# Designing a nanobody against profilin from Saccharomycetales

Target profilin: MSWQAYTDNLIATGKIDRAALYSRAGDSQWAQSQNLVLGGGEIQELAQGYDNPSELQAKGLHVQGQKYFLIKADDRSIYGKHDAEGIIAVRTKQTILIGHYPAGVQAGEATTIVEKLADYLISVGY

Starting nanobody, numbered sequentially rather than by an antibody scheme: QVQLQESGGGLVQAGGSLRLSCAASGRTSRIAMTGWFRQAPGKEREFVATINRIFPREYYTDSVKGRFTISRDNAKNTVYLQMNSLKPDDTAVYYCAASDDLSTEYDDESEYGYWGQGTQVTVSS

Backbone model:
């Protein structure tokens, strides 16, 4: 399994401009494209938010020093927004799949893209 | 595993059209990409087109762009290659191929682990 191909395929959609794939616990980055790298506190804040969203609800999520206001958080999906940009972070059986979309991209379109790839990962056991 | 079966090949006059089908069976949820390769007599097998099953993204070799269209019907687990404006140079055995992993090397046959038996397309001048 080439994890780099997965983040590169998100970029290739033309709707996701930065992408990353982390282990489900957030303790290892398996791949990234276009320099989406979360700091240790940032990825741990995100990874814990799927089971306990209270801190994310209070403080938002942080990606490379930028705060994103929380739009949604459940056991699978965490979405954040800053101005017209956003973060789509979807947890699978073994991973957290993260996409950033720039201004000009519809949030629902970006969401569908990341969620579809997450569905595939789940279907093959990741 | 995954089994692939091509159909739709045949003899057609130059300028004509054919529609190839590639039906997948078995563990089809594992498929990430499905594509078509072709091999003309005396030539190496070459990439024609591929489609990403996860996203609606299609890729084509330059010589078929604008003439061939790849598409998929997920409910039928079938990928189609609509071939229009056929030329004698399109004469080949066409192979359906599938991968259970994503790749950016989508035109490299080594990235495809599952192959059909091939279907002959003959374009008369």
């Amino acid at each position: 399994m080439s994890w780099q191909a997965y983040t590169d395929n998100l970029i290739a959609t033309g709707k996701i401009d930065r992408a990353a794939l982390y282990s489900r616990a957030g303790d290892s980055q398996w791949a990234q494209s276009q320099n989406l790298v979360l700091g240790g506190g940032e990825i741990q804040e995100l990874a814990q938010g799927y089971d306990n969203p209270s801190e994310l609800q209070a403080k938002g999520l942080h990606v490379q020093g930028q705060k994103y206001f929380l739009i949604k958080a459940d056991d699978r999906s965490i979405y954040g927004k800053h101005d017209a940009e956003g973060i789509i972070a979807v947890r699978t059986k073994q991973t957290i799949l993260i996409g950033h979309y720039p201004a000009g991209v519809q949030a629902g379109e970006a969401t569908t893209i990341v969620e579809k790839l997450a569905d595939y990962l789940i279907s093959v056991g990741y | 595993q995954v089994q692939l079966q091509e159909s739709g090949g045949g003899l057609v006059q130059a300028g004509g059209s054919l529609r190839l089908s590639c039906a997948a069976s078995g563990r089809t949820s594992r498929i990430a990409m499905t594509g078509w390769f072709r091999q003309a007599p005396g030539k190496e097998r070459e990439f024609v087109a591929t489609i990403n099953r996860i996203f609606p993204r299609e890729y084509y070799t330059d010589s078929v762009k604008g003439r061939f269209t790849i598409s998929r019907d997920n409910a039928k687990n079938t990928v189609y290659l609509q071939m229009n404006s056929l030329k004698p140079d399109d004469t080949a055995v066409y192979y359906c191929a599938a991968s259970d992993d994503l790749s950016t090397e989508y035109d490299d046959e080594s990235e495809y682990g599952y192959w059909g038996q091939g279907t002959q397309v003959t374009v008369s001048s």

All structures and binding outcomes here are computed predictions, not laboratory measurements.

## The loops facing target Tyr120 and Ala12

What happens with R30L in CDR1 and I54D in CDR2? This candidate is predicted to bind far more weakly than the starting design, which remains the running best. Originally, the backbone of binder Arg30 hydrogen-bonds to target Tyr120, and binder Ile54 lies against target Leu117 and Tyr120. The candidate has no reliable bound structure. A carboxylate would plausibly be costly on that hydrophobic patch, although the pair cannot separate the two effects.

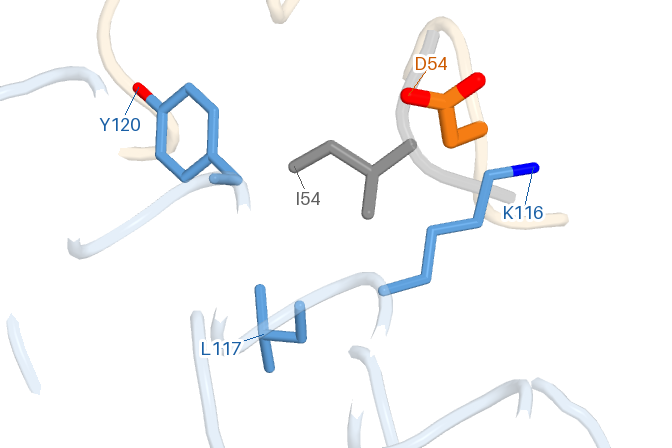
I54D near target Lys116, Leu117 and Tyr120, with the old side chain in gray, the new one in orange and target residues in blue. These views use one predicted model apiece and draw its polar contacts as dashes; the text counts only contacts that most of the models share.

How does R57L/S103I, spanning CDR2 and CDR3, fare? It outperforms the start in silico and becomes the running best. Binder Arg57 only grazes target Ala12 and Thr13, whereas Leu57 settles against Ala12, a natural nonpolar partner. Binder Ser103 skims target Ala5, while Ile103 hydrogen-bonds through its backbone to target Asn9. Binder Thr104 also gains a hydrogen bond to target Asp8. Improved packing and a better seated CDR3 may both contribute.

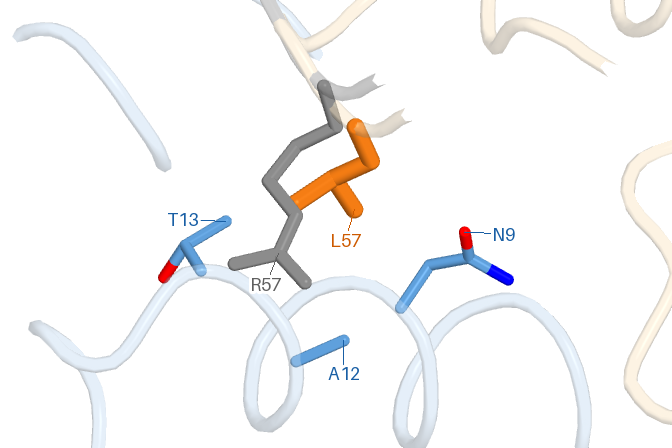
R57L beside target Asn9, Ala12 and Thr13.

What does Y59P do in CDR2? It ranks far lower than the running best and is dropped. Binder Tyr59 has only a faint contact with target Ala12, and proline keeps no consistent contact. The bond from binder Thr104 to target Asp8 disappears too. Proline restricts the backbone and removes an amide hydrogen, so the cost may come from disturbing the structure that supports the loops.

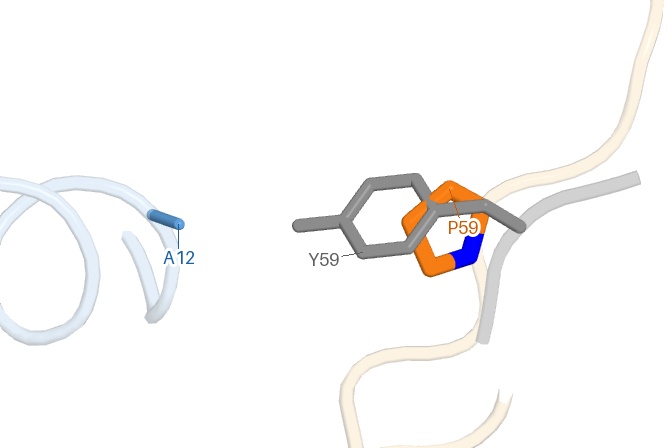
Y59P with target Ala12.

## CDR3 and the neighboring loops

Within CDR3, what is the effect of D101S/L102V? The pair is predicted to destabilize the complex and is not kept. Binder Asp101 rests on target Met1 and Tyr6 and hydrogen-bonds to Tyr6 and the backbone of Ser2. The shorter, uncharged serine merely brushes Met1, Tyr6 and Tyr120. Binder Val102 retains leucine's contacts with target Tyr6 and Asn9 and adds Ala5. The lost polar bonds are the likelier explanation, though neither substitution is tested alone.

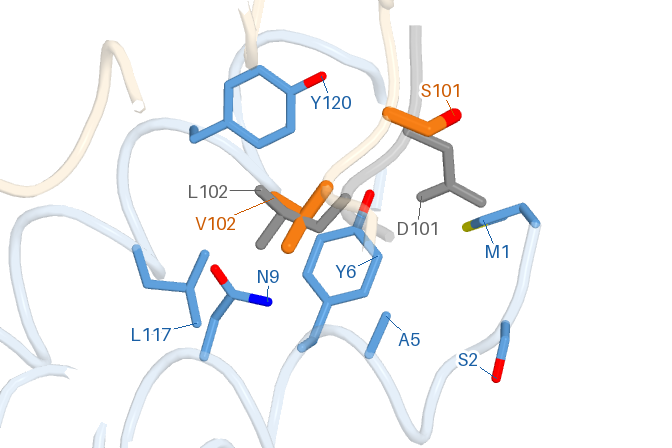
D101S/L102V among target residues including Met1, Ser2, Ala5, Tyr6 and Asn9.

How does CDR1 respond to R30I/I31P? The candidate ranks about level with the running best, which stays in place. Binder Arg30 has its backbone bond to target Tyr120 and leans on Val124, while binder Ile31 just reaches Tyr120. Neither replacement holds a steady contact. Meanwhile, binder Asp101 gains a hydrogen bond to target Tyr120, and binder Thr104 packs against target Asp8. These CDR3 gains may offset what CDR1 gives up.

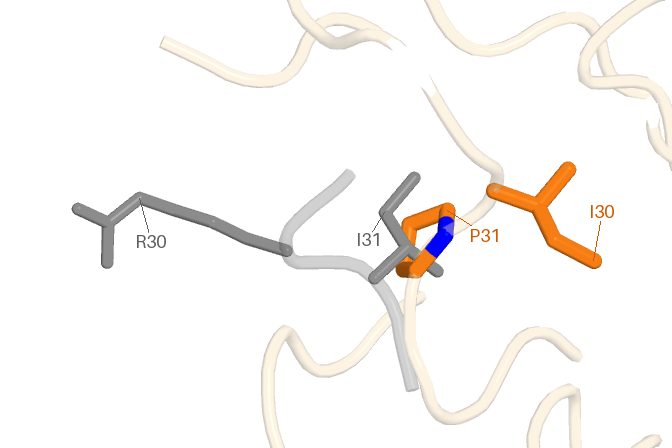
R30I/I31P with the old binder laid onto the new pose and no target residue close enough to draw.

What follows from combining F55H in CDR2 with D101N in CDR3? Predicted binding is weaker, so both are set aside. Binder Phe55 covers target Asn9, Thr13 and Ile113. Histidine exchanges Asn9 for Lys116 and hydrogen-bonds to the Ile113 backbone. Binder Asn101 keeps only the contact with target Met1, losing aspartate's hydrogen bonds.

Binder Leu102 gains a backbone bond to target Tyr6, but binder Asn52 and Ile103 lose their bonds to target Asn9, and binder Thr104 loses its bond to target Asp8. The new bonds apparently do not make up for the disrupted network.

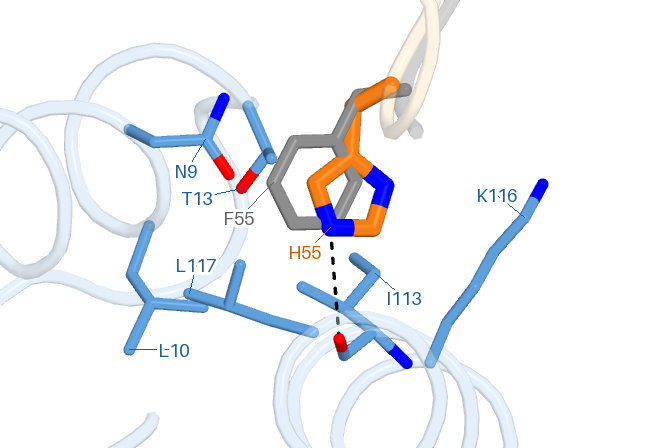
F55H among target Asn9, Leu10, Thr13, Ile113, Lys116 and Leu117.

## Contacts along the target helices

Where does L57N/I103S rank? It falls far below the running best and is discarded. With no trustworthy pose, neither binder Leu57's packing on target Ala12 nor binder Ile103's backbone bond to target Asn9 can be traced. Both substitutions replace hydrophobic side chains with polar ones. The starting design does dock with Ser103, so serine alone seems an incomplete explanation, and asparagine may be poorly suited to Ala12.

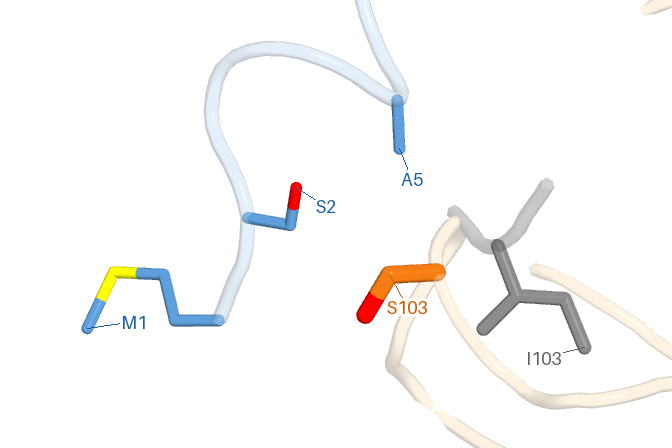
I103S near target Met1, Ser2 and Ala5.

What about I54Q by itself? It is predicted to bind much more weakly and is not carried forward. In the running best, binder Ile54 nestles against target Lys116, Leu117 and Tyr120, but with glutamine the model finds no convincing complex. Taken with the earlier aspartate candidate, this suggests that the patch needs a hydrophobic partner and rejects even an uncharged polar one.

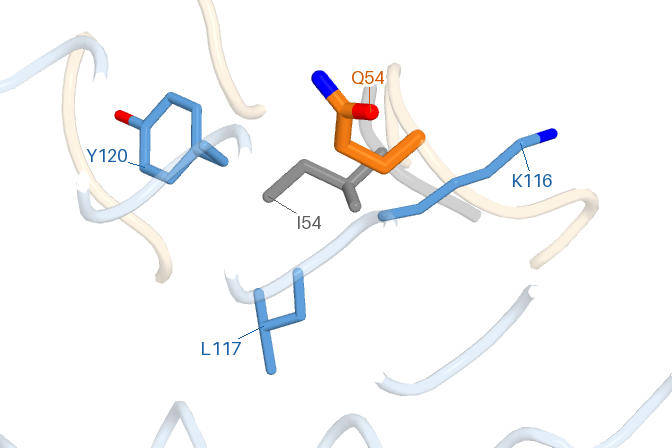
I54Q facing target Lys116, Leu117 and Tyr120.

## Around target Tyr120

How does S29H in CDR1 compare? It is predicted to bind more tightly and takes over as the running best. Binder Ser29 lightly touches target Tyr120, Ser123 and Val124, and histidine is similarly peripheral, grazing Tyr120 and Ser123. Elsewhere, binder Leu57 extends its packing to target Thr13. A small shift in the binder's seating may be involved, since the local contacts do not explain the gain.

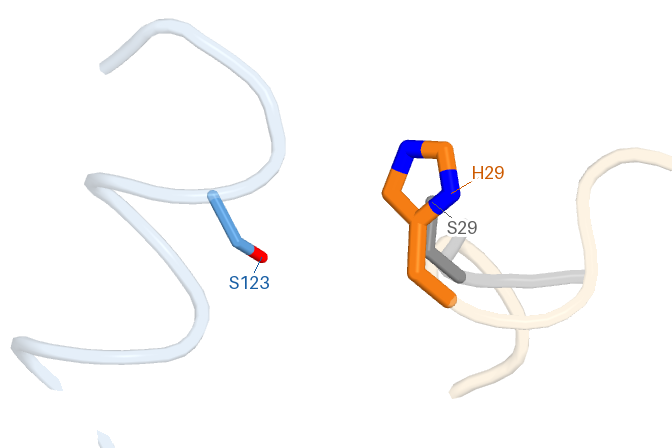
S29H beside target Ser123.

What comes of D100E in CDR3? This candidate underperforms in silico, so Asp100 stays. Both versions of the binder residue make a backbone hydrogen bond to target Tyr120. However, neighboring binder Asp101 loses its packing on target Tyr6 and its bond to the backbone of target Ser2. The charge is unchanged, so glutamate's extra length may nudge the loop out of position.

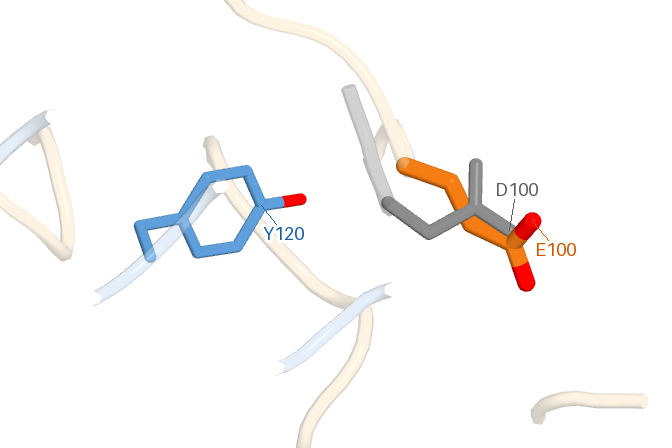
D100E with target Tyr120.

Back in CDR1, how does I31M perform? It ranks far lower and is left behind. Binder Ile31's marginal contact with target Tyr120 fades, and binder Asp101 loses hold of target Met1 and the Ser2 backbone. Proline was tolerated here alongside R30I, so isoleucine itself is not essential. The longer, flexible methionine may interfere with how the loops fit together.

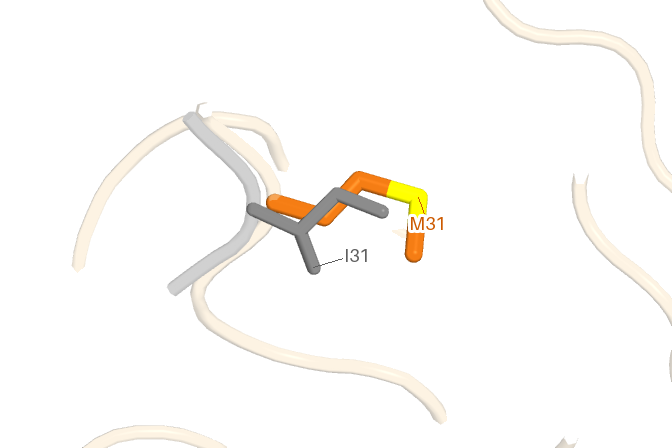
I31M, with no target residue close enough to draw.

## The Thr13 and Ile113 patch on the target

What is the outcome of F55W/L102I? The pair is predicted to destabilize the complex greatly and is not retained. Binder Trp55 keeps phenylalanine's contacts with target Asn9, Thr13, Ile113 and Leu117, adds Leu10 and Lys116, and hydrogen-bonds to the Ile113 backbone. Binder Ile102 adds target Ala5 to leucine's Tyr6 and Asn9.

Yet binder Asp101 loses its Ser2 bond and Tyr6 packing, and binder Thr104 loses its Asp8 bond. The bulkier ring or the altered branching at 102 could displace CDR3, so broader contact need not mean a better fit.

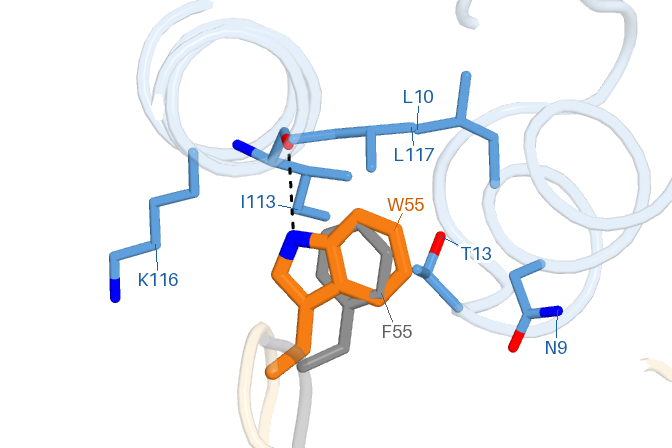
F55W among target Asn9, Leu10, Thr13, Ile113, Lys116 and Leu117.

And how does F55G/D101N fare? It underperforms by a wide margin in silico, leaving the running best unchanged. No dependable pose emerges. Glycine removes the binder ring that spans target Asn9, Thr13, Ile113 and Leu117, while asparagine removes the charge beside target Met1, Ser2 and Tyr6. The earlier D101N candidate still docked with histidine at 55, which suggests that losing the ring adds to the cost.

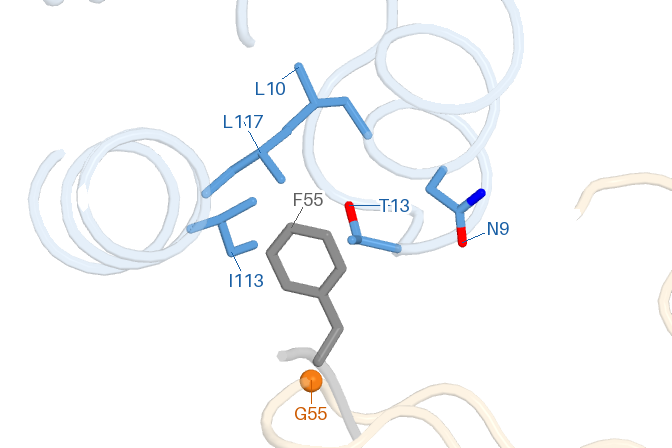
F55G laid onto the earlier design's pose, with target Asn9, Leu10, Thr13, Ile113 and Leu117.

## CDR1 and its surroundings

What does A32G/M33F bring? It is predicted to stabilize the complex and becomes the running best. Binder Gly32 gives up alanine's packing on target Tyr120. Binder Phe33 just reaches target Asn9, where methionine had no consistent target contact. Binder Asp101 gains a hydrogen bond to Tyr120, while binder Asp100 loses its backbone bond there, and binder Ile54 and Phe55 stop packing on target Leu117. The loops may be repacking favorably, but these mixed changes do not clearly explain the gain or credit either substitution.

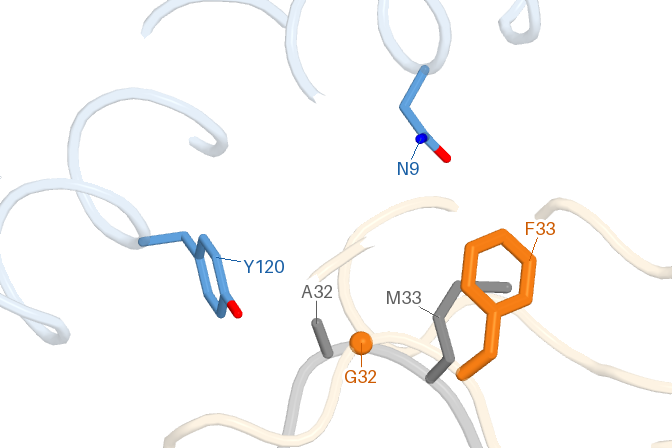
A32G/M33F with target Asn9 and Tyr120.

What difference does R30A make? The ranking is essentially unchanged, and the running best keeps Arg30. Binder Ala30 preserves the backbone bond to target Tyr120 but loses arginine's contact with Val124. The long charged side chain therefore seems dispensable, consistent with the level result for R30I/I31P.

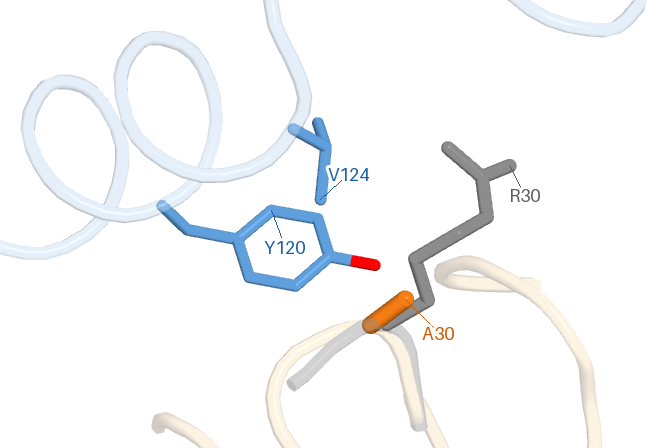
R30A beside target Tyr120 and Val124.

## What this target wants from a binder

The best design overall carries S29H/A32G/M33F/R57L/S103I. It ranks far higher than the start and has a confidently predicted interface.

Final nanobody: QVQLQESGGGLVQAGGSLRLSCAASGRTHRIGFTGWFRQAPGKEREFVATINRIFPLEYYTDSVKGRFTISRDNAKNTVYLQMNSLKPDDTAVYYCAASDDLITEYDDESEYGYWGQGTQVTVSS

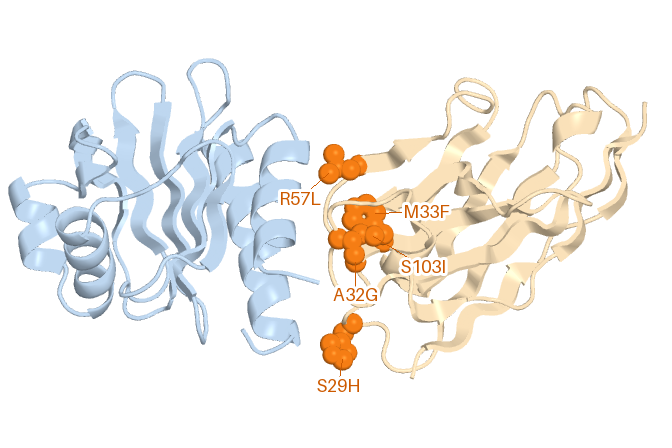
The final complex, with the target in pale blue, the binder in pale orange and side chains that differ from the start as orange spheres.

In CDR2, the predictions favor hydrophobic side chains: Ile54 against target Lys116 and Tyr120, a phenylalanine ring at 55 over target Asn9, Thr13 and Ile113, and Leu57 on target Ala12. Binder Asn52 adds a hydrogen bond to target Asn9.

In CDR3, they favor Asp100 over glutamate, with Asp101 resting on target Met1 and hydrogen-bonding to Tyr6 and Tyr120. Binder Leu102 packs against target Tyr6, Asn9 and Tyr120, the Ile103 backbone bonds to target Asn9, and Thr104 bonds to target Asp8. In CDR1, His29 and the Gly32/Phe33 pair are favored despite little direct contact, while position 30 tolerates alanine.

The predictions argue against polar residues at 54, proline at 59 and methionine at 31. Replacements at 55, 101 and 102 also rank lower, though they appear only in pairs. Extra contacts are best avoided when they come at the expense of CDR3's hydrogen bonds to the target's N-terminal region.